Mutations in a minibinder against phosphoribosyl-AMP cyclohydrolase

The target is a bacterial phosphoribosyl-AMP cyclohydrolase.

Target sequence: MNQNLLWFEKLKFNNQDLIPAIAQDYRDGTVLMMAWMNSESIQKTLSTGEAHYWSRSRSQLWHKGATSGHIQKVKELFYDCDGDTILLKVEQIGDIACHTGARSCFFNAVPIYPQS

Starting binder sequence: SEREELEREYREAAVEAAEALKDPNVPNETVRSIMERLMELQVRAYRLREYAMLDALIKMFTALLKMLMERRKRNQ

The two are predicted to dock like this:
Amino acid sequence: MNQNLLWFEKLKFNNQDLIPAIAQDYRDGTVLMMAWMNSESIQKTLSTGEAHYWSRSRSQLWHKGATSGHIQKVKELFYDCDGDTILLKVEQIGDIACHTGARSCFFNAVPIYPQS
Amino acid sequence: SEREELEREYREAAVEAAEALKDPNVPNETVRSIMERLMELQVRAYRLREYAMLDALIKMFTALLKMLMERRKRNQ
């Protein structure tokens, strides 16, 4: 096991023991959602291959899509250069990541004015 | 069987984790080795639907991780 868990030690959890995580569709790079993880949700994600987050409002583990069937199968996991953000590349089962029924939670566009 | 092997390895890893958590002088590399083994066991426990074992393995890993992170903070 030369691929040790030193990366886990490099993660910078905030003062609530949480780290932000971005879920991105592994096929086309669409950013699907952002949520929070702790050590338990990261371990559960790795051991099951399915994305688990931490619900701040419910203070409990959140198995994404467990009720709806719209689970996120994890293809890759990255952490950023400072160790304070996780990127999950996932297969979004059912192509619905948002509780609204949308594929992505990022569907409200704000105009960007042309720059000449 | 595969389940009997998992149970034996689980018991061995649990003893190693408990001993490491009680030993203030355990080397960091020993702790990391135990954590790697705990992660491999989590994958196997999940595949065999041993969910209580999976939860216990996660708790052991978390405790060891916190020990390593606290050591690093003291050395900064």
């Amino acid at each position: 096991m030369n691929q040790n868990l030193l990366w886990f030690e490099k993660l910078k959890f905030n003062n609530q023991d949480l780290i932000p995580a971005i879920a991105q569709d592994y096929r086309d790079g669409t950013v699907l959602m952002m949520a929070w993880m702790n050590s338990e949700s990261i371990q559960k994600t790795l051991s099951t291959g399915e994305a688990h987050y931490w619900s701040r409002s419910r203070s409990q583990l959140w198995h994404k899509g467990a009720t709806s069937g719209h689970i996120q199968k994890v293809k890759e996991l990255f952490y950023d250069c400072d160790g304070d953000t996780i990127l999950l590349k996932v297969e979004q089962i059912g192509d619905i990541a948002c509780h609204t029924g949308a594929r992505s939670c990022f569907f409200n566009a704000v105009p960007i004015y042309p720059q000449s | 069987s595969e389940r009997e092997e998992l149970e034996r390895e689980y018991r061995e890893a649990a003893v190693e984790a408990a001993e490491a958590l009680k030993d203030p002088n355990v080397p960091n590399e020993t702790v990391r080795s135990i954590m790697e083994r705990l992660m491999e066991l989590q994958v196997r426990a999940y595949r065999l639907r041993e969910y209580a074992m999976l939860d216990a393995l996660i708790k052991m890993f978390t405790a060891l991780l916190k020990m390593l992170m606290e050591r690093r903070k003291r050395n900064q």

All structures and effects on binding described here are computed, and none has been tested by experiment.

Design 1. The starting binder is the first working design. Its Gln42, on helix 2, hydrogen bonds to target Gln43. Is the Q42D variant predicted to bind more strongly? Result: No, it appears comparable, and the mutation is not kept. The shorter aspartate only grazes target Gln43 and Ser47. Elsewhere, binder Thr62 settles against target Ser39 and binder Lys66 forms a salt bridge with target Asp17, which may offset the lost hydrogen bond.

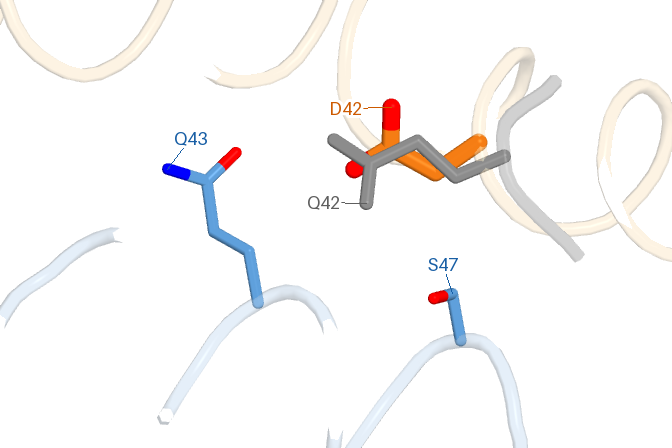
Q42D beside target Gln43 and Ser47, with the old side chain in gray, the new one in orange and target residues in blue. Here and below, any dashes link polar atoms that lie close in one sampled model; some don't hold up in repeat predictions, and the text doesn't count them.

Design 2. Binder Leu54, on helix 3, rests against target Lys44. If the L54W variant were made, would it lose grip on the target? Result: No, its grip is predicted to tighten greatly, and it becomes the working design. Tryptophan keeps the contact with target Lys44, reaches Thr48 and hydrogen bonds to Ser47. Its broad ring probably covers more of this target helix than leucine can, while the ring NH offers a partner for a hydroxyl group.

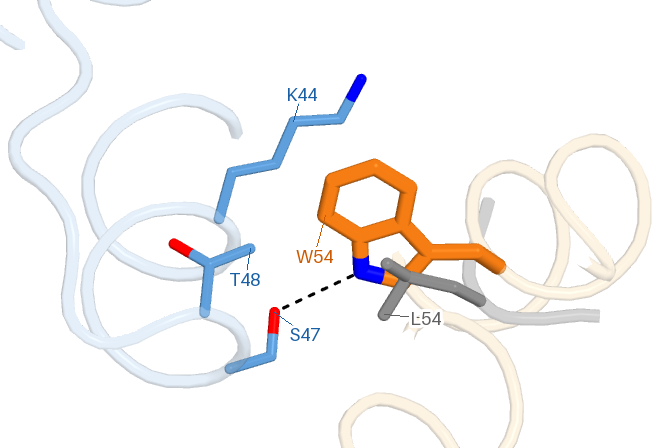
L54W with target Lys44, Ser47 and Thr48.

Design 3. W54K, L57Q, I58Q and F61Y all alter binder helix 3. Trp54 engages target Lys44, Ser47 and Thr48; Leu57 brushes target Gln43; Ile58 lies against target Glu40, Gln43 and Lys44; and Phe61 meets target Leu5, Phe8 and Gln43. Would the binder bind better or worse after these mutations? Result: Far worse, by prediction, and none is kept. The variant cannot be placed reliably on the target, so its contacts are unknown. Making so much of a hydrophobic face polar probably removes its reason to bury itself, though no single mutation can be blamed.

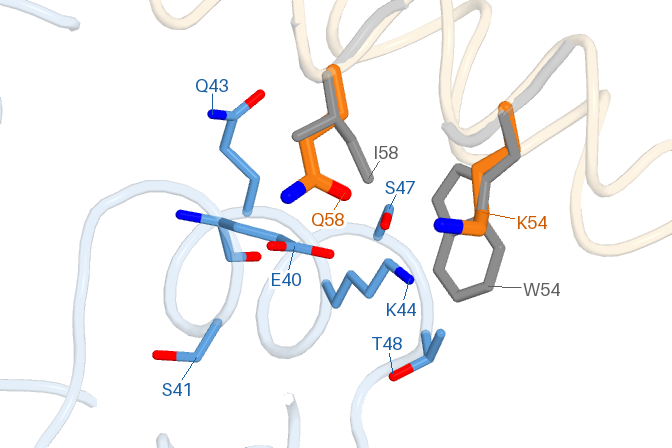
I58Q and W54K laid onto the earlier design's pose, with target Glu40, Gln43, Lys44, Ser47 and Thr48.

Design 4. Q42H puts an imidazole ring in place of the binder glutamine that hydrogen bonds to target Gln43. Does it raise binding? Result: It doesn't; it lowers predicted binding, and the working design stands. Histidine leans on target Gln43 and Ser47 but hydrogen bonds to neither. Among other shifts, binder Met39 leaves target Gln43 and picks up Phe8. In this setting, the added packing may not repay the lost hydrogen bond.

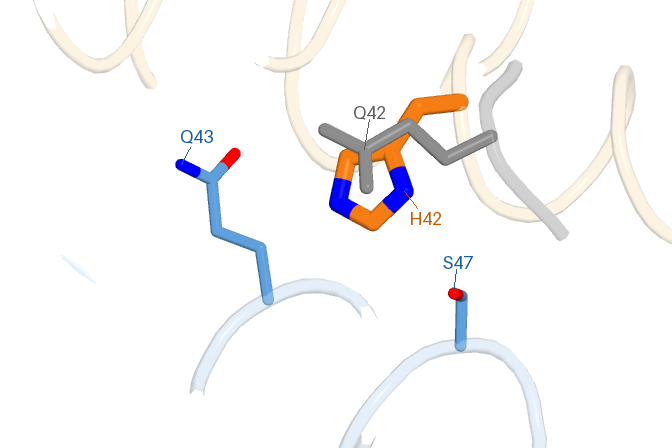
Q42H with target Gln43 and Ser47.

Design 5. Binder Ser33, on helix 2, has no lasting contact with the target. Would a colleague be right to expect the S33A variant to bind more poorly than the working design? Result: Yes, predicted binding is weaker, so serine stays. Alanine does not engage the target either, yet binder Met39 loses touch with target Gln43 and Leu46, and binder Ile58 loses its backbone hydrogen bond to target Gln43. The effect seems indirect, and the contacts do not reveal its cause.

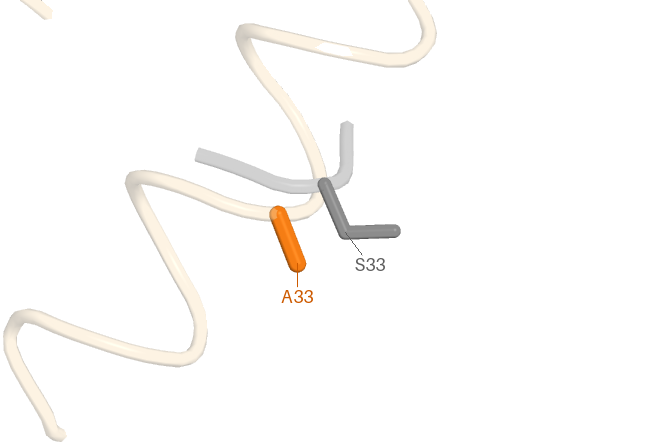
S33A, with no target residue near enough to draw.

Design 6. E2L changes binder helix 1, Q42H helix 2 and R49G the loop before helix 3. Of the original residues, only Gln42 consistently meets the target, through its hydrogen bond to Gln43. Is this a gain-of-affinity combination? Result: Yes, predicted affinity improves, and all three mutations enter the working design. Binder His42 now hydrogen bonds to target Ser47 and the backbone of target Gln43, while resting against both. Since Q42H alone fares worse, one or both companion mutations seem to matter. A flexible glycine in the loop might let the histidine seat differently, but R49G is not tested apart from E2L.

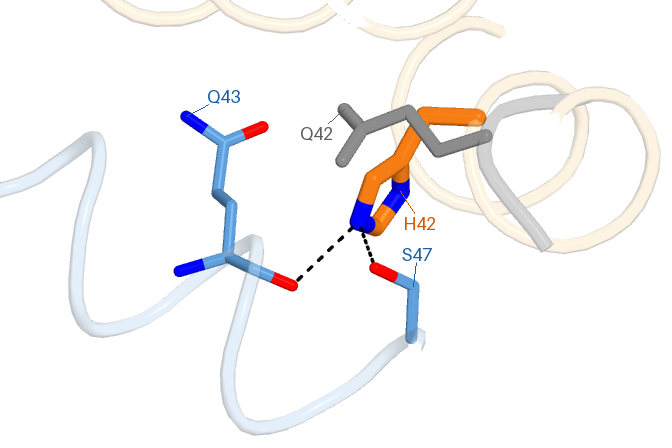
Q42H in design 6, with target Gln43 and Ser47.

Design 7. H42Q, W54M and M69L replace binder His42, which bonds to target Gln43 and Ser47; Trp54, which spans target Lys44, Ser47 and Thr48; and Met69, which meets target Phe13 from helix 3. Would this variant lose grip? Result: Yes, its predicted grip loosens sharply, and it is set aside. Binder Leu69 touches target Glu9 and Phe13, but Gln42 bonds only to target Gln43 and Met54 reaches only target Lys44. Losing the hydrogen bonds to target Ser47 and some of the cover over Thr48 is a plausible cause.

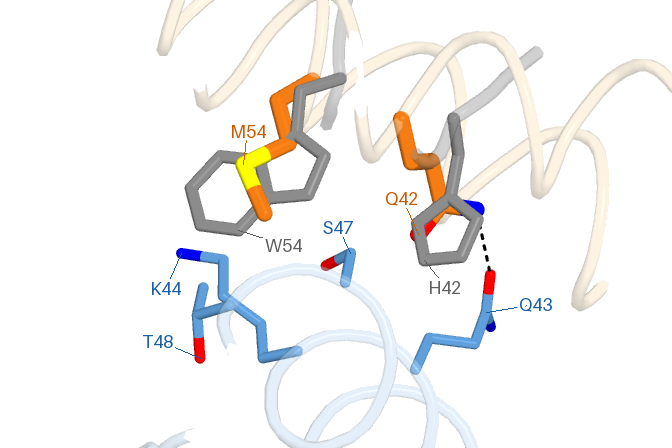
W54M and H42Q with target Gln43, Lys44, Ser47 and Thr48.

Design 8. M39F on helix 2 comes with A52R, I58A and M69K on helix 3. Binder Met39 touches target Phe8, Gln43 and Leu46; Ala52 has no regular partner; Ile58 meets target Glu40, Gln43 and Lys44; and Met69 touches target Phe13. Would binding be better or worse? Result: Better, by prediction, and all four are carried forward. Binder Phe39 fits against target Leu5, Gln43 and Leu46. Binder Lys69 retains target Phe13 and hydrogen bonds to the backbone of target Glu9 and Leu11. Binder Arg52 makes no lasting contact, Ala58 keeps only target Gln43, and neighboring Lys59 gains a salt bridge to target Glu40. An aromatic ring among leucines and an amine beside backbone carbonyls may both help, but their shares cannot be separated.

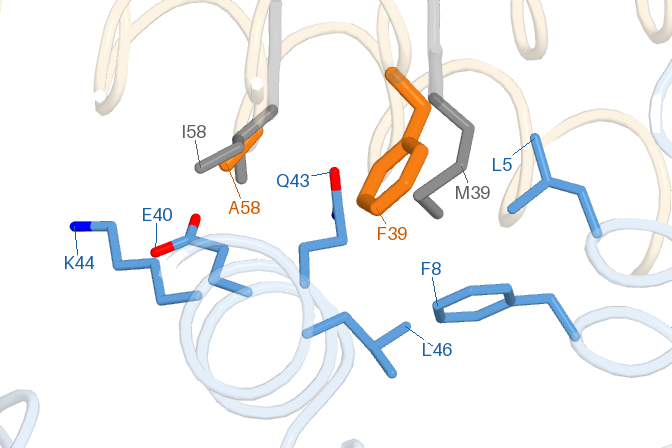
M39F and I58A with target Leu5, Phe8, Glu40, Gln43, Lys44 and Leu46.

Design 9. Binder Val43, on helix 2, sits against target Ser47. Does V43T raise binding? Result: It doesn't; predicted binding falls, and valine stays. Threonine scarcely reaches target Ser47, while binder His42 loses its packing against that serine and binder Ala58 its packing against target Gln43. Exchanging a methyl group for a hydroxyl changes size very little, so the position probably prefers a nonpolar surface.

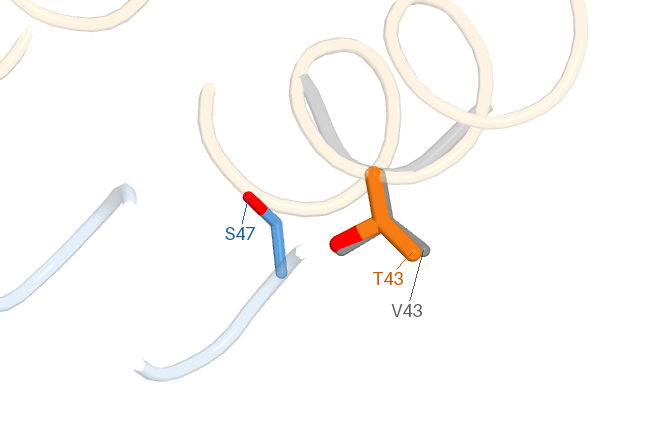
V43T with target Ser47.

Design 10. S33T, M35H and Y46R lie on binder helix 2, and K59R on helix 3. Ser33 has no regular target partner, Met35 skims target Leu5, Tyr46 rests on target Thr48, and Lys59 pairs with target Glu40. Is this variant predicted to bind more strongly? Result: No, it appears to bind far more weakly and is dropped. No dependable bound arrangement emerges, so contacts cannot explain the loss or assign it to one mutation.

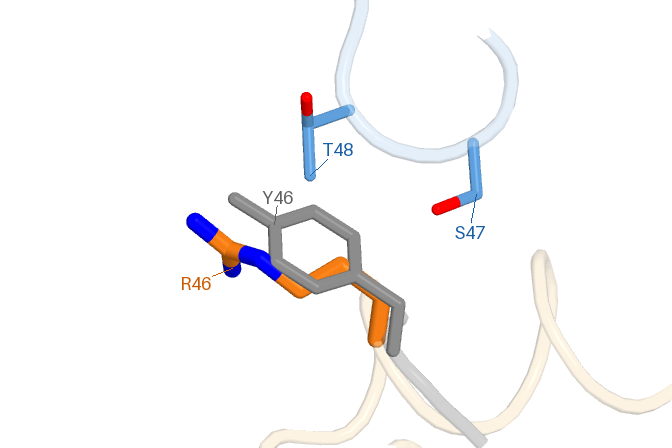
Y46R with target Ser47 and Thr48.

Design 11. Binder Glu36, on helix 2, lightly brushes target Asn2 and Leu5, and E36R reverses its charge. Is it fair to expect poorer binding than the working design's? Result: No, predicted binding is comparable, and glutamate stays. Arginine makes only glancing contact with target Leu5. The position seems too peripheral for its charge to matter much.

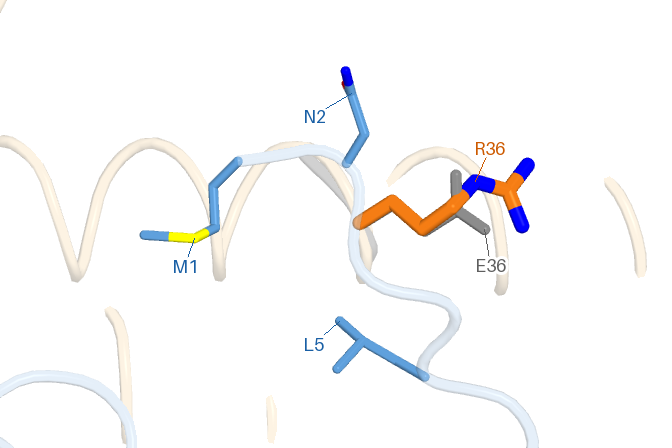
E36R with target Met1, Asn2 and Leu5.

Design 12. E19R on helix 1 and I34L on helix 2 change binder residues without regular target partners, while W54E replaces the ring lying across target Lys44, Ser47 and Thr48. Do these mutations bring a gain in affinity? Result: No, they greatly reduce predicted affinity and are discarded. Binder Glu54 forms a salt bridge with target Lys44, but binder Asp55 loses its own bridge to that lysine, and position 54 no longer reaches target Ser47 or Thr48. Trading one ion pair for another probably cannot make up for the ring, although the other mutations may contribute.

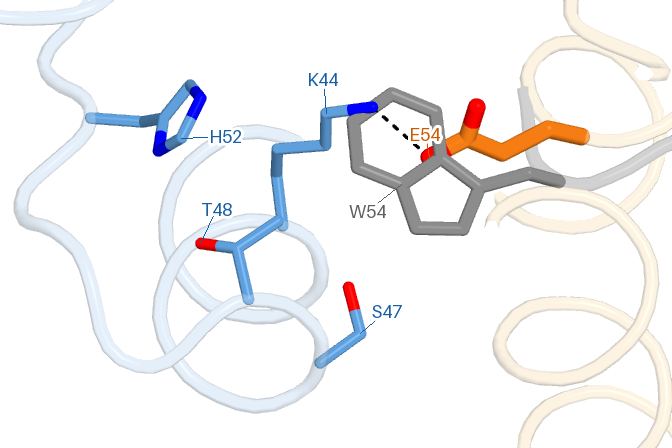
W54E with target Lys44, Ser47, Thr48 and His52.

Design 13. E36Q, V43Q, Y46N and L68N all introduce amides. On binder helix 2, Glu36 grazes target Asn2 and Leu5, Val43 meets target Ser47, and Tyr46 meets target Thr48; on helix 3, Leu68 touches target Glu9. Is stronger binding predicted? Result: No, binding appears much weaker, and the working design is unchanged. Binder Gln43 still touches target Ser47, and hydrogen bonds appear from binder Gln36 and Asn46 to the backbone of target Gln3 and Ser47, respectively, and from binder Asn68 to target Glu9. Such bonds compete with water and may be worth less than the nonpolar surface given up.

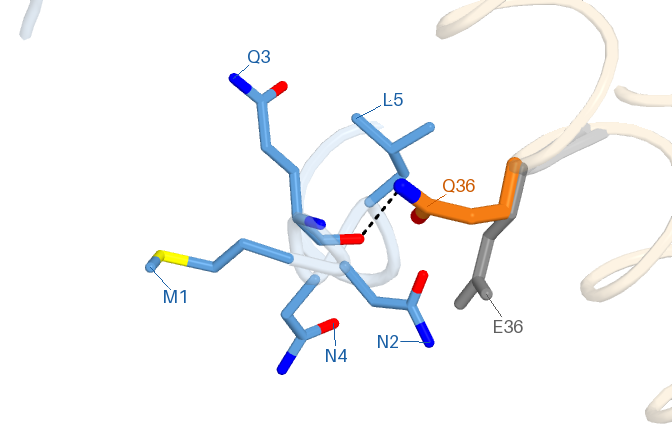
E36Q with target Met1, Asn2, Gln3, Asn4 and Leu5.

Design 14. H42A, Y46T, L57R and K59R replace binder His42, which bonds to target Gln43 and Ser47; Tyr46, which covers target Thr48; Leu57, which skims target Gln43; and Lys59, which pairs with target Glu40. Would the variant lose grip? Result: Yes, its grip is expected to loosen greatly, so it is not adopted. Binder Thr46 hydrogen bonds to target Ser47 and binder Arg57 to target Gln43, but Ala42 hardly reaches the target and Arg59 loses the salt bridge. Binder Trp54 also leaves target Ser47 and Thr48 for Glu40, suggesting that its usual placement depends on the surrounding side chains.

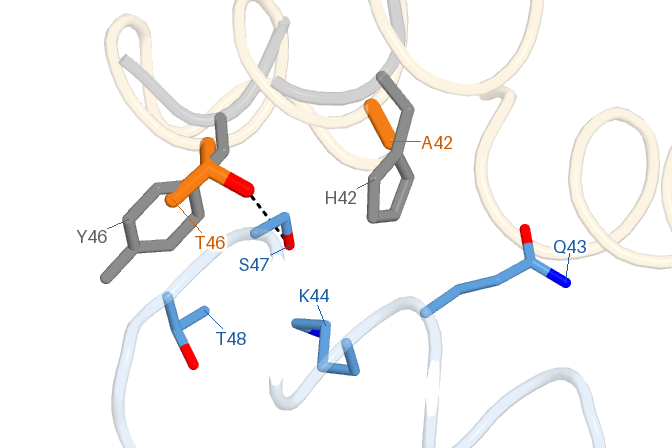
H42A and Y46T with target Gln43, Lys44, Ser47 and Thr48.

Design 15. R32K, E36R and F39T alter binder helix 2, and K69R helix 3. Arg32 touches target Leu6 and pairs with target Glu9; Glu36 brushes target Asn2 and Leu5; Phe39 meets target Leu5, Gln43 and Leu46; and Lys69 engages target Glu9, Leu11 and Phe13. Would the binder do better or worse? Result: Much worse in predicted binding, and nothing is kept. Binder Lys32 holds the salt bridge but loses target Leu6, and neither Arg36 nor Thr39 stays in contact. Binder Arg69 bonds instead to the backbone of target Phe13 and pairs with target Asp17. The vacated hydrophobic patch at binder position 39 is a likely contributor, though it is not tested alone.

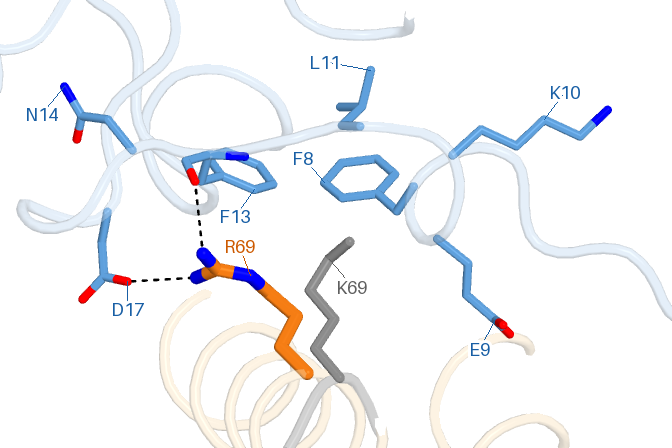
K69R with target Glu9, Leu11, Phe13, Asp17 and their neighbors.

Design 16. W54L returns binder Trp54, which contacts target Lys44, Ser47 and Thr48, to the starting residue. Does it raise binding? Result: It doesn't; predicted binding drops steeply, and tryptophan stays. Leucine touches only target Lys44. Binder His42 also loses its hydrogen bond to the backbone of target Gln43 and its packing against Ser47. This lone mutation mirrors design 2 and suggests that tryptophan both supplies contacts and steadies those nearby.

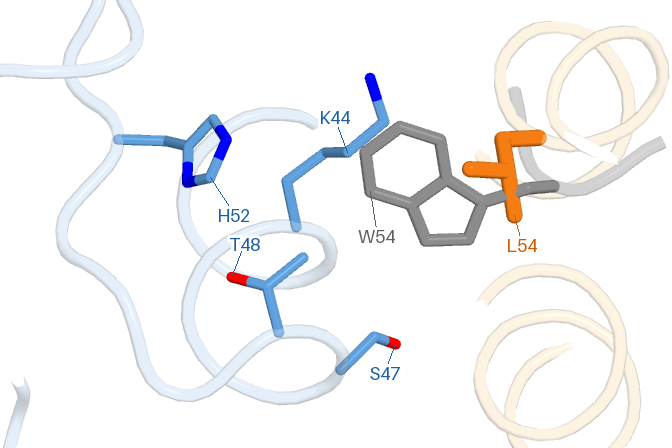
W54L with target Lys44, Ser47, Thr48 and His52.

Design 17. V43I adds a carbon to the binder valine that rests on target Ser47. If a colleague expects poorer binding, does the prediction agree? Result: No, predicted binding is comparable, and valine is retained. Isoleucine meets the same serine. Taken with V43T, this suggests that nonpolar character matters more here than a small difference in size.

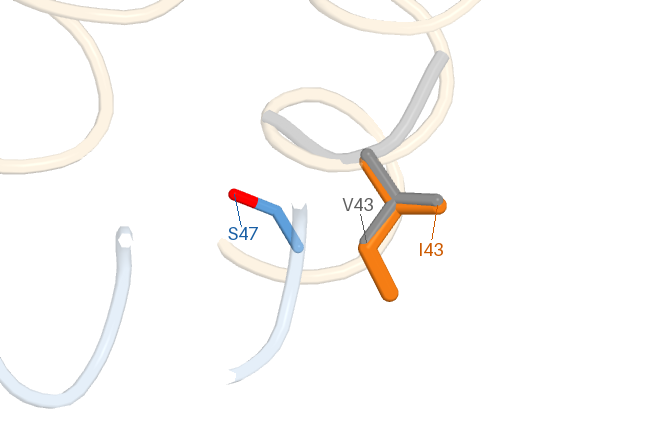
V43I with target Ser47.

Design 18. Binder Asn28, on helix 2, has no persistent contact with the target. Is N28V a gain-of-affinity mutation? Result: No, predicted affinity is essentially unchanged, and the mutation is left out. Valine finds no target partner either, which probably explains the flat response. A salt bridge appears between binder Arg72 and target Glu9 without evident benefit.

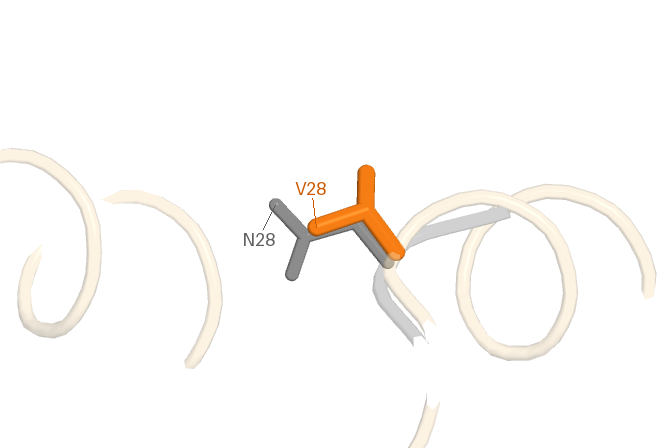
N28V, with no target residue close enough to show.

Design 19. R32K, E36D and Y46T shorten side chains along binder helix 2, where Arg32 engages target Leu6 and Glu9, Glu36 skims target Asn2 and Leu5, and Tyr46 lies on target Thr48. Is this variant predicted to bind more strongly? Result: No, it appears far weaker and is not kept. Binder Lys32 retains the salt bridge, Asp36 remains marginal, and Thr46 touches target Thr48 and hydrogen bonds to target Ser47. However, binder Trp54 loses its own bond to that serine, and binder His42 its bond to the backbone of target Gln43. As in design 14, threonine may compete with the tryptophan for target Ser47, though neither design isolates Y46T.

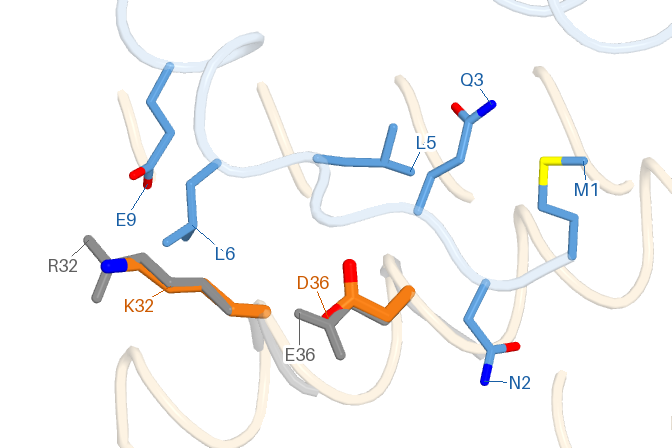
R32K and E36D with target Asn2, Gln3, Leu5, Leu6 and Glu9.

The best design overall is design 8, which is predicted to bind far more strongly than the starting binder and has a confidently modeled interface. It carries E2L, M39F, Q42H, R49G, A52R, L54W, I58A and M69K.

Final binder sequence: SLREELEREYREAAVEAAEALKDPNVPNETVRSIMERLFELHVRAYRLGEYRMWDALAKMFTALLKMLKERRKRNQ

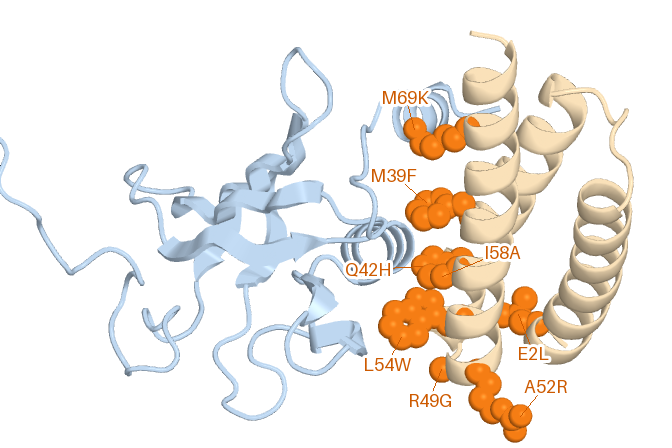
The final complex, with the target in pale blue, the binder in pale orange and side chains that differ from the start as orange spheres.

What does this target want from a binder? The predictions chiefly favor broad coverage of the target helix bearing Gln43, Lys44, Ser47 and Thr48. The clearest preference is for tryptophan at binder position 54, which combines a large ring with a hydrogen bond to target Ser47. Binder position 43 favors nonpolar valine or isoleucine. Histidine at binder position 42 is favored when it can hydrogen bond, as it does alongside E2L and R49G. Binder Tyr46 and Phe61 also seem worth keeping, though they are only replaced in combinations.

Around that center, the favored design places binder Phe39 against target Leu5 and Leu46, binder Leu65 against target Phe8, and binder Lys69 at the backbone of target Glu9 and Leu11. Binder Thr62 hydrogen bonds to target Ser39 and Gln43, while binder Arg32, Asp55, Lys59 and Lys66 pair with target Glu9, Lys44, Glu40 and Asp17, respectively. The individual worth of these contacts is untested. Binder positions 28 and 36 tolerate the single mutations tried.

The predictions disfavor shrinking binder Trp54, making binder position 43 polar, and trading several hydrophobic or aromatic side chains for polar ones, even when new hydrogen bonds or salt bridges appear. They also favor keeping binder Ser33, a reminder that a residue can matter without a direct partner on the target.